# Substitution trials on a nanobody against a winged helix-turn-helix protein

The target was a winged helix-turn-helix domain-containing protein from Oxalobacteraceae, possibly a single domain of it.

Target sequence: MPTLRQDATYISFPEILSSVLENSALPALGPFEQRILRTVARAGYDKSRLSVRDLMAMRELGAAATIHSRLKSMQKKGWISLADTEDARRKQVVLTEPALRILDEVGTRIEQTSKNKCL

Starting nanobody: QVQLQESGGGLVMTGGSLRLSCAVSGRTLSGLSHAWFRQAPGKEREFVSGMKFYSPKTYSADSVKDRFTISRDKTKNTVYLQMNSLKPEDTAVYYCAAFRYQYFFSKFPEEDFDYWGQGTQVTVSS

Predicted starting complex, target first:
């Protein structure tokens, strides 16, 4: 189950991410890359394995070539990496440790916003 | 296979201190997030303190905040819980737990932990 409420979280995520990134070593992500980021984070939460091919097949994300290009960009930016699985020929797309720290801070701020929405 | 073994429990007086150890075998501490949970008789198991593998930040339940500290020593492949200013309410079986993947971010939900120790009893007497 995602920890993010769709309507409130979706609106707040880009703004909160931008704020967290002001003090971070990682470069900013555009809106499409942010959708990929959330997709990869969701898979990690769900204990699902997600390869480059799996992402490129997700019609809801966009065209396969565009997804591939954005994954390469995100990798160069330090947001994702490829990890080995039990099948050495199949690599999983995972978030890097800096990316996980950024998302940890984003999630903390979203959770606080949900609790303190009044006043 | 990751295996966790707690030690260091025992009987201690109110106001005393105790350090629990969690020896990790089957892999290094790299990539593992850790937490301590506790369960008093007749109660649900509850989160005590935790840390994520990707951050030096630690988290503690409000009931133990400023009294209990989680830490780890990679050279000894061991996770610790330092418990200070102990109260009778801290009496419980304490469990070390670990998991190996990404999760959001201020939380340590019990259902996300893949590996559990057998537990060590802590009894705080008045």
């Amino acid at each position: 189950m995602p920890t993010l409420r769709q309507d409130a979280t979706y609106i707040s995520f880009p703004e909160i991410l931008s704020s967290v990134l002001e003090n971070s070593a990682l470069p900013a992500l555009g809106p499409f890359e942010q959708r990929i980021l959330r997709t990869v984070a969701r898979a990690g939460y769900d204990k699902s394995r997600l390869s480059v091919r799996d992402l490129m097949a997700m019609r809801e994300l966009g065209a396969a070539a565009t997804i591939h290009s954005r994954l390469k960009s995100m990798q160069k930016k330090g947001w994702i990496s490829l990890a080995d699985t039990e099948d050495a020929r199949r690599k999983q797309v995972v978030l890097t440790e800096p990316a996980l720290r950024i998302l940890d801070e984003v999630g903390t701020r979203i959770e606080q916003t949900s609790k303190n929405k009044c006043l | 296979q990751v295996q966790l073994q707690e030690s260091g429990g025992g009987l201690v007086m109110t106001g005393g201190s105790l350090r629990l150890s969690c020896a990790v075998s089957g892999r290094t501490l790299s990539g593992l997030s850790h937490a301590w949970f506790r369960q008093a008789p007749g109660k649900e198991r509850e989160f005590v303190s935790g840390m994520k593998f990707y951050s030096p930040k630690t988290y503690s339940a409000d009931s133990v905040k400023d009294r209990f500290t989680i830490s780890r020593d990679k050279t000894k492949n061991t996770v610790y819980l330092q418990m200070n200013s102990l109260k009778p309410e801290d009496t419980a079986v304490y469990y070390c737990a670990a998991f190996r993947y990404q999760y959001f971010f201020s939380k340590f939900p019990e259902e996300d932990f893949d590996y559990w120790g057998q537990g060590t009893q802590v009894t705080v007497s008045s």

The starting design, a 126-residue VHH, did not settle into any reliable position on the target. All structures and outcomes here were computed, not measured in an experiment. Nanobody numbering is sequential along the chain rather than by an antibody scheme. Each trial was built on and compared with the parent sequence, the best design up to that point.

## Trial 1: p.Phe53Gln + p.Tyr101Phe

Against the parent sequence, the p.Phe53Gln + p.Tyr101Phe variant lost on predicted affinity. It replaced a CDR2 ring with a polar amide and removed a hydroxyl from CDR3. Neither design docked convincingly, so no contacts could explain the difference. The starting design remained the parent.

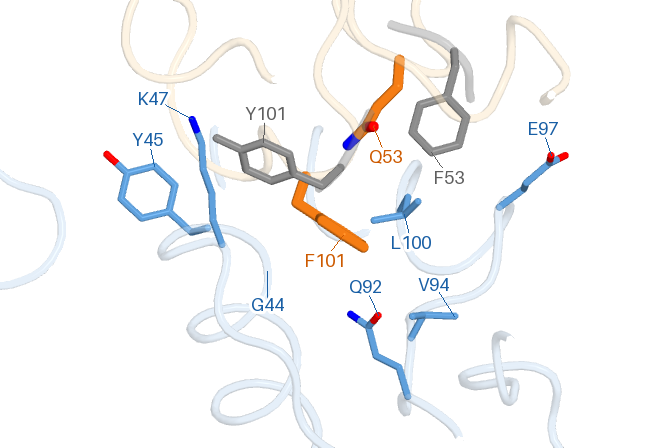
Close-up of p.Phe53Gln + p.Tyr101Phe with target Gly44, Tyr45, Lys47, Glu97 and Leu100, showing old side chains in gray, new ones in orange and target residues in blue. In every panel, a dashed line is a polar contact in that particular model; only those that persist from model to model count as bonds in the text.

## Trial 2: p.Phe53Tyr + p.Tyr101Arg

The substitution set p.Phe53Tyr + p.Tyr101Arg far outperformed the parent sequence in the predictions. A defined pose appeared where there had been none. In CDR2, Tyr53 rested against target Leu100. In CDR3, Arg101 hydrogen-bonded to the backbone of target Tyr45 and lay against target Tyr45 and Lys47.

Arginine combines a long packing surface with hydrogen-bond donors, which may have offset the nearby positive charge of target Lys47. Neither substitution could be credited alone, and both were carried forward.

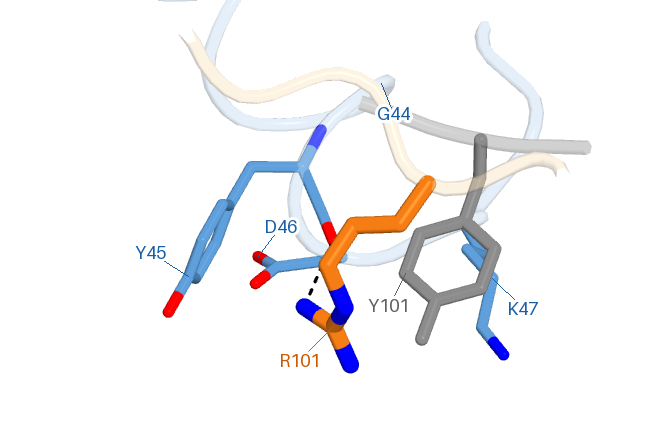
Close-up of p.Tyr101Arg with target Gly44, Tyr45, Asp46 and Lys47, the old binder laid onto the new pose.

## Trial 3: p.Tyr53Asn

p.Tyr53Asn was predicted to be strongly unfavorable for binding. The CDR2 tyrosine had covered target Leu100, and with asparagine the complex no longer had a dependable pose. A short polar side chain was probably a poor partner for the hydrophobic leucine. Tyr53 stayed.

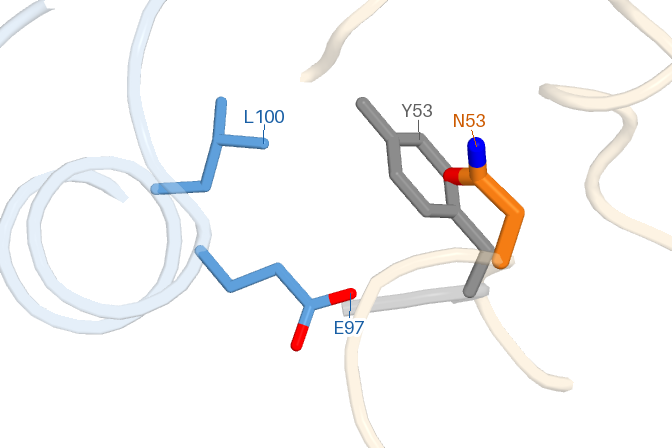
Close-up of p.Tyr53Asn with target Glu97 and Leu100.

## Trial 4: p.Ser106Gly + p.Lys107Arg

I judged p.Ser106Gly + p.Lys107Arg a loser for predicted binding. In CDR3, Ser106 had hydrogen-bonded to target Glu111 through both backbone and side chain, whereas Gly106 only grazed target Asp104. Lys107 had brushed target Glu111, and Arg107 managed only similarly faint contact with it and with target Tyr45.

The pose moved. Binder Tyr53 traded target Leu100 for Glu97, binder Tyr59 lost its hydrogen bond to target Asp104, and binder Arg101 stopped packing against target Tyr45. Binder Phe104 and Phe105 gained contact with target Ala41 and Gly107, respectively. Losing the serine's anchoring may have let the loop slip. Neither substitution was kept.

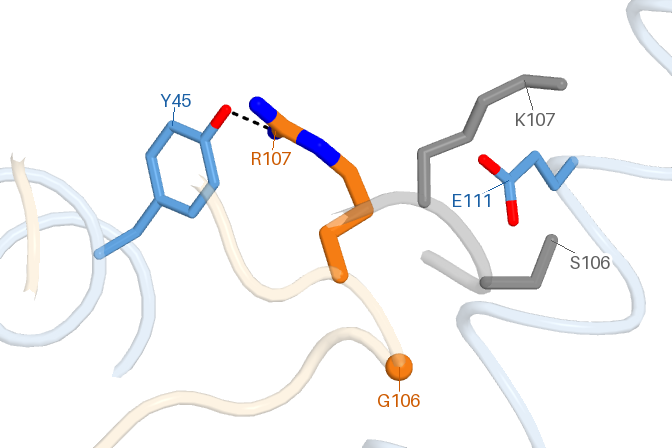
Close-up of p.Ser106Gly + p.Lys107Arg with target Tyr45 and Glu111.

## Trial 5: p.Lys57Arg + p.Ser106Gly

The p.Lys57Arg + p.Ser106Gly variant fell behind the parent sequence on computed affinity. In CDR2, Lys57 had only skimmed target Thr108, while Arg57 formed a salt bridge with target Glu105. Gly106 gave up the serine's bonds to target Glu111 for a backbone hydrogen bond to target Asp104.

The binder shifted again. Its Asp112 reached target Lys47, but its Tyr54 lost a hydrogen bond to target Asp104, and its Arg101 let go of target Tyr45. The new salt bridge apparently could not make up for these losses, and the parent stood.

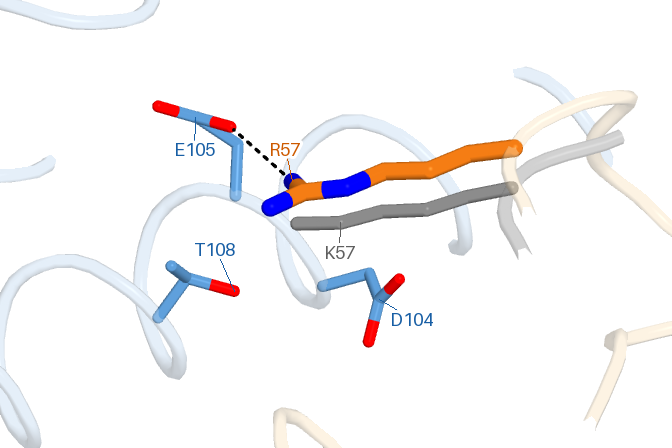
Close-up of p.Lys57Arg with target Asp104, Glu105 and Thr108.

## Trial 6: p.Lys52Val + p.Tyr103Leu

The pair p.Lys52Val + p.Tyr103Leu underperformed the parent sequence by a wide predicted margin. Lys52 in CDR2 had formed a salt bridge with target Asp104, and Tyr103 in CDR3 had leaned on target Tyr45. The variant had no clear binding position. Valine cannot pair with a carboxylate and leucine lacks a ring, so either could have contributed. Both were discarded.

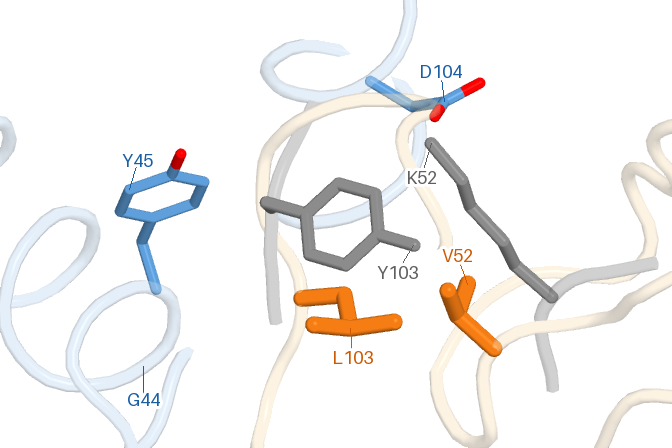
Close-up of p.Lys52Val + p.Tyr103Leu with target Gly44, Tyr45 and Asp104.

## Trial 7: p.Tyr53Trp + p.Phe104Ile

p.Tyr53Trp + p.Phe104Ile was unfavorable for modelled binding. Trp53 kept the tyrosine's contact with target Leu100 and added target Glu97. In CDR3, Phe104 had spanned target Leu100, Leu103 and Asp104, but Ile104 reached only target Leu103. Binder Gln102 also lost its backbone hydrogen bond and packing with target Gly44, and binder Phe105 left target Glu111.

The smaller, branched isoleucine probably covered this helix face less well, although the tryptophan's part could not be separated. The parent was unchanged.

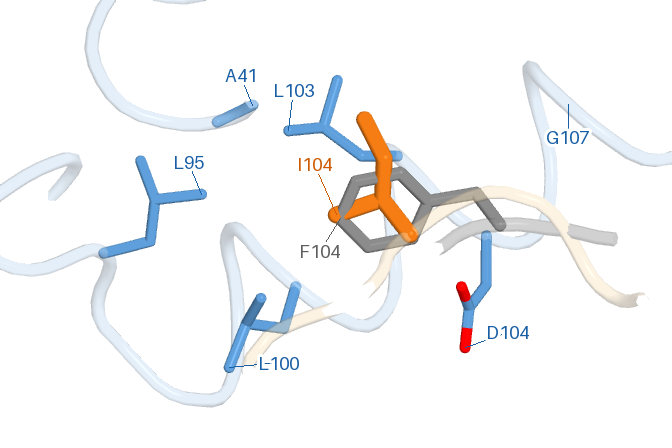
Close-up of p.Phe104Ile with target Ala41, Leu95, Leu100, Leu103, Asp104 and Gly107.

## Trial 8: p.Phe105Gly + p.Lys107Arg

I counted p.Phe105Gly + p.Lys107Arg a winner for predicted binding. The CDR3 ring of Phe105 had lain against target Glu111, whereas Gly105 made a backbone hydrogen bond to target Asp104. Arg107 turned the lysine's glancing contact with target Glu111 into packing, a backbone hydrogen bond and a salt bridge.

Elsewhere, binder Lys57 paired with target Glu105, and binder Ser106 bonded through its backbone to target Thr108. Binder Arg101 added a hydrogen bond to target Tyr45 and no longer sat close to the charge of target Lys47.

Removing the ring may have made room for polar contacts with this acidic surface. Arg107 had done little beside Gly106 in trial 4, so its value probably depended on its neighbours. Both substitutions entered the parent sequence.

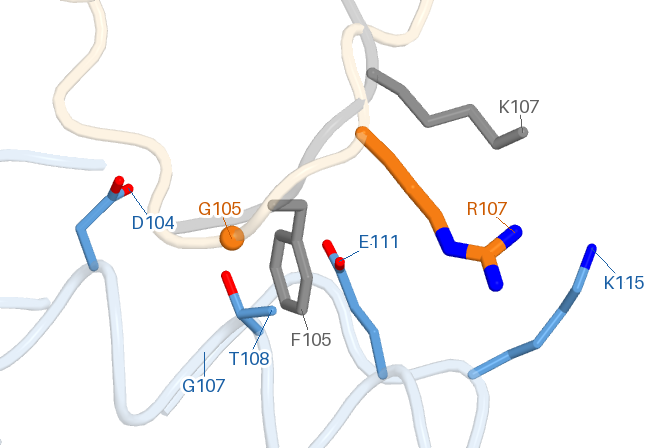
Close-up of p.Phe105Gly + p.Lys107Arg with target Asp104, Gly107, Thr108 and Glu111.

## Trial 9: p.Tyr54Asp

Against the parent sequence, the p.Tyr54Asp variant lost heavily on predicted affinity. Tyr54 in CDR2 had packed along target Glu97, Leu100, Arg101 and Asp104, with a backbone hydrogen bond to target Arg101 and another hydrogen bond to target Asp104. No trustworthy pose remained with aspartate, which probably both removed packing and brought a negative charge near two acidic residues. Tyr54 was retained.

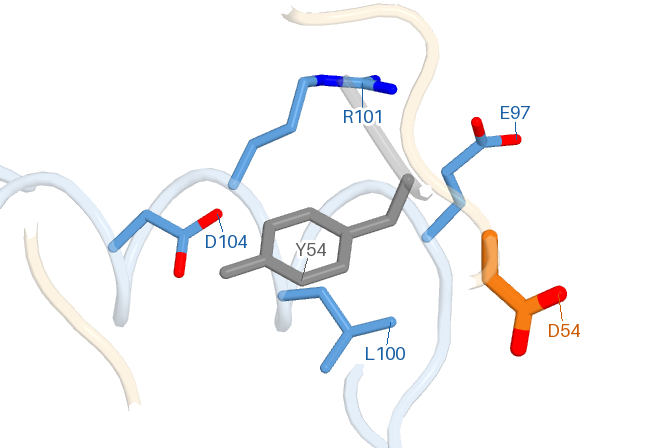
Close-up of p.Tyr54Asp with target Glu97, Leu100, Arg101 and Asp104.

## Trial 10: p.Gln102Arg + p.Tyr103Leu

The CDR3 set p.Gln102Arg + p.Tyr103Leu roughly matched the parent sequence in the calculations. Arg102 kept the glutamine's packing against target Gly44 and Leu100 but lacked its backbone bond to target Gly44. Leu103 lay against target Tyr45 as the tyrosine had. Binder Ser106 lost its bond to target Thr108, and binder Arg101 again approached the charge of target Lys47.

Leucine's acceptability here suggested that p.Lys52Val had been the costlier half of trial 6, though the backgrounds differed. The pair was not adopted.

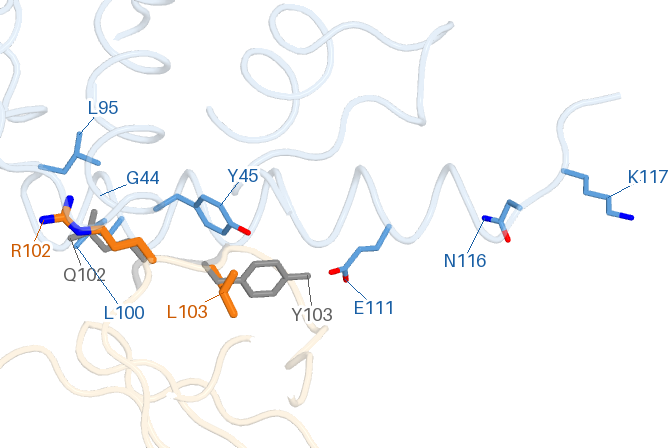
Close-up of p.Gln102Arg + p.Tyr103Leu with target Gly44, Tyr45, Leu95, Leu100 and Glu111.

## Trial 11: p.Arg101Glu + p.Arg107Lys

p.Arg101Glu + p.Arg107Lys was predicted to be highly unfavorable for binding. Binder Arg101 had gripped target Tyr45 and packed against target Lys47, while binder Arg107 had held target Glu111. The variant found no consistent placement.

Glutamate might have complemented target Lys47, but its charged side chain cannot donate hydrogen bonds as arginine does. Lysine had already been compatible with a defined pose at binder position 107, which made the glutamate the likelier cause. Both arginines stayed.

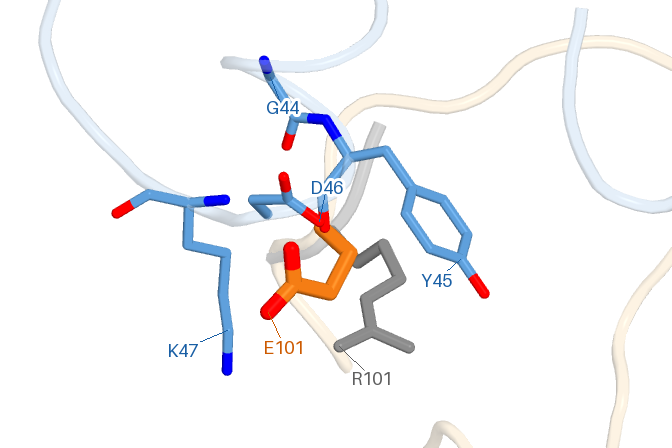
Close-up of p.Arg101Glu with target Gly44, Tyr45, Asp46 and Lys47, the variant laid onto the earlier design's pose.

## Trial 12: p.Phe104Asp + p.Gly105Gln

I rated p.Phe104Asp + p.Gly105Gln a heavy loser for predicted binding. Binder Phe104 had covered target Leu100, Leu103 and Asp104, and binder Gly105 had bonded to that aspartate. The variant's position became uncertain. A carboxylate facing two leucines and another acid was a plausible cause, though the glutamine may also have disturbed the loop. Neither was carried forward.

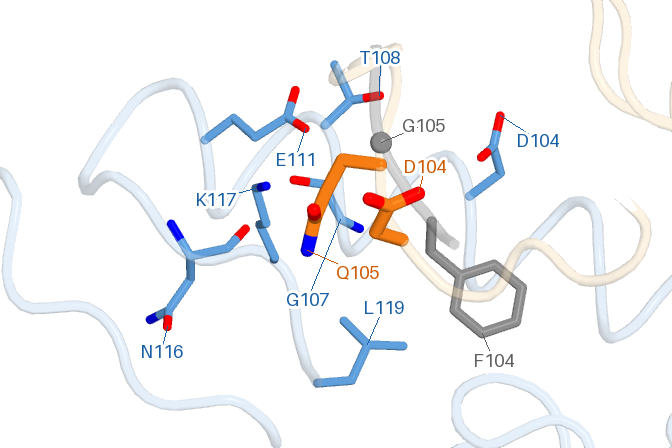
Close-up of p.Phe104Asp + p.Gly105Gln with target Asp104, Gly107, Thr108 and Glu111, the variant laid onto the earlier design's pose.

## Trial 13: p.Phe99Ser

The p.Phe99Ser variant beat the parent sequence on predicted affinity. Neither residue at this CDR3 position made lasting contact with the target. Binder Asp112, however, gained packing and a hydrogen bond with target Tyr45.

Binder Arg101 lost its hydrogen bond to that tyrosine's side chain and neared the charge of target Lys47. Binder Tyr54 left target Glu97, and binder Ser106 lost its bond to target Thr108. These mixed changes did not clearly explain the gain, although a smaller residue near the loop's base may have let CDR3 settle differently. Ser99 joined the parent sequence.

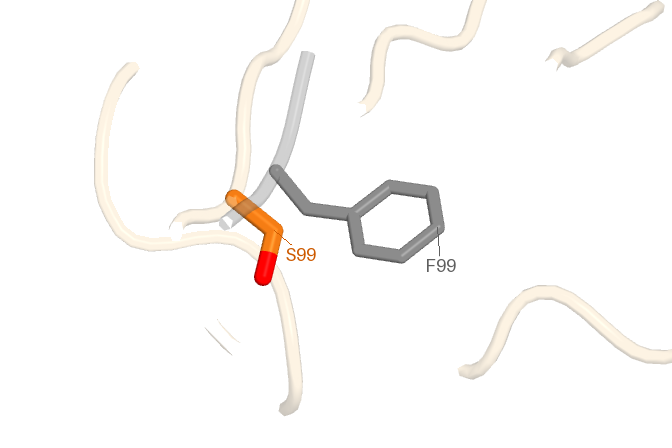
Close-up of p.Phe99Ser, with no target residue near enough to be drawn.

## Trial 14: p.Leu29Ile + p.Gln102Glu

The set p.Leu29Ile + p.Gln102Glu fell far short of the parent sequence in the predictions. Position 29 in CDR1 had no persistent target contact before or after. Glu102 preserved the glutamine's backbone bond to target Gly44 and its packing against target Gly44 and Leu100, although the overall pose shifted.

The contacts did not account for the loss. A negative charge pressed against target Leu100 may have been costly to strip of water. The parent stood.

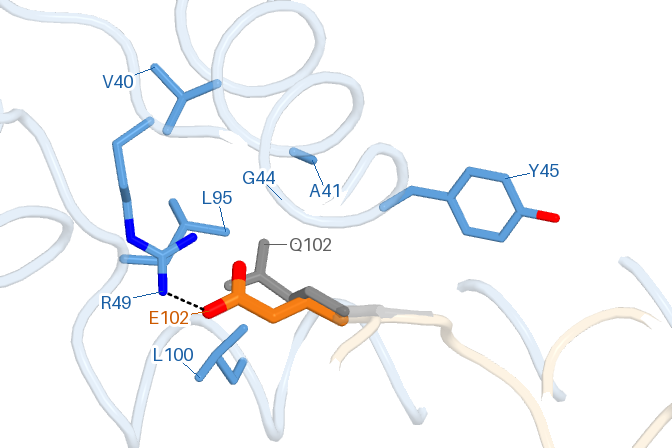
Close-up of p.Gln102Glu with target Val40, Ala41, Gly44, Tyr45, Leu95 and Leu100.

## Trial 15: p.Lys57Arg

p.Lys57Arg was about neutral for computed binding. In this parent, the CDR2 lysine made only fleeting contact with target Glu105, and arginine formed a salt bridge with it. Peripheral ion pairs often add little because water competes for both partners. The tie also pointed toward p.Ser106Gly as the liability in trial 5, albeit in another background. Lys57 stayed.

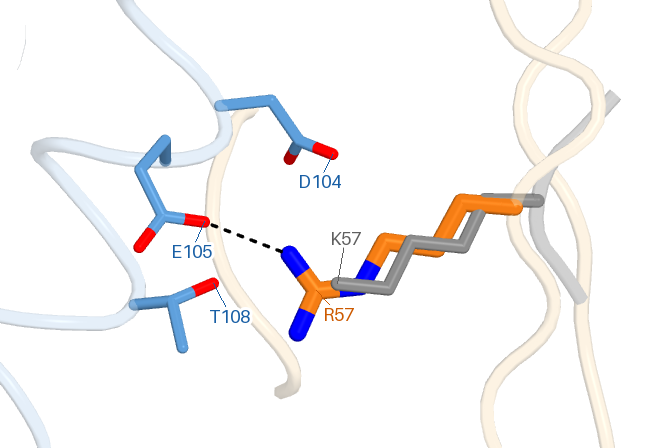
Close-up of p.Lys57Arg with target Asp104, Glu105 and Thr108.

## Trial 16: p.Gln102Glu + p.Ser106Gly

I marked p.Gln102Glu + p.Ser106Gly a loser for predicted binding, by a large margin. Binder Gln102 had engaged target Gly44 and Leu100, and binder Ser106 had bonded to target Glu111. The variant had no well-defined pose. Each substitution had appeared only in losing designs, though never alone, and disturbing two CDR3 anchors together may have released the loop. Neither was kept.

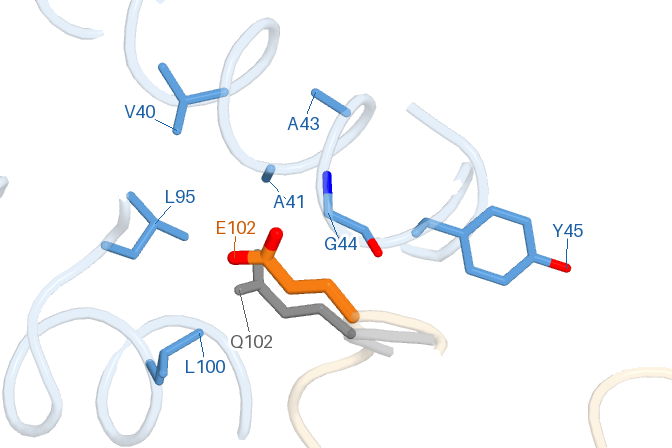
Close-up of p.Gln102Glu with target Val40, Ala41, Gly44, Tyr45, Leu95 and Leu100, the variant laid onto the earlier design's pose.

## The final design

The best design overall came from trial 13 and carried p.Phe53Tyr + p.Phe99Ser + p.Tyr101Arg + p.Phe105Gly + p.Lys107Arg. It was predicted to bind far better than the starting design, through a confidently modelled interface.

Final nanobody: QVQLQESGGGLVMTGGSLRLSCAVSGRTLSGLSHAWFRQAPGKEREFVSGMKYYSPKTYSADSVKDRFTISRDKTKNTVYLQMNSLKPEDTAVYYCAASRRQYFGSRFPEEDFDYWGQGTQVTVSS

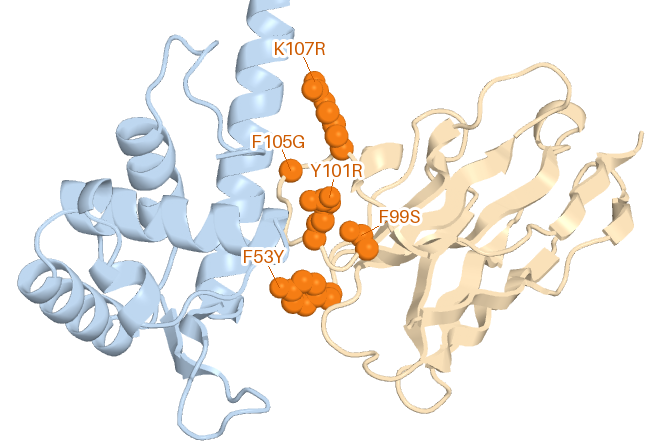
The whole final complex, with the target in pale blue, the binder in pale orange and side chains that differ from the start as orange spheres.

## What this target wants from a binder

The predictions favored aromatic cover over the target helix bearing Leu100 and Leu103, supplied by binder Tyr53, Tyr54 and Phe104. Beside that patch, they favored positive charge and hydrogen-bond donors. Target Asp104 was met by binder Lys52, Tyr54, Tyr59 and the Gly105 backbone. Target Glu111 was hydrogen-bonded by binder Ser106, while binder Arg107 packed against it without retaining the earlier salt bridge.

Around target Gly44, Tyr45 and Lys47, the predictions favored a long hydrogen-bond donor at binder position 101 and an uncharged glutamine at 102 with a packing side chain at 103. Arginine and leucine were tolerated together at those last two positions. Binder Asp112 bonded to target Tyr45, and binder Asp114 paired with target Lys47. Away from the contact surface, serine was preferred to phenylalanine at binder position 99.

The predictions argued against acidic residues at binder positions 54, 101, 102 and 104, and against asparagine at 53, valine at 52, isoleucine at 104 and glycine at 106. Only the warnings for positions 53 and 54 rested on single substitutions, and the rest were inferred from pairs. Adding a peripheral salt bridge at binder position 57 brought no predicted gain.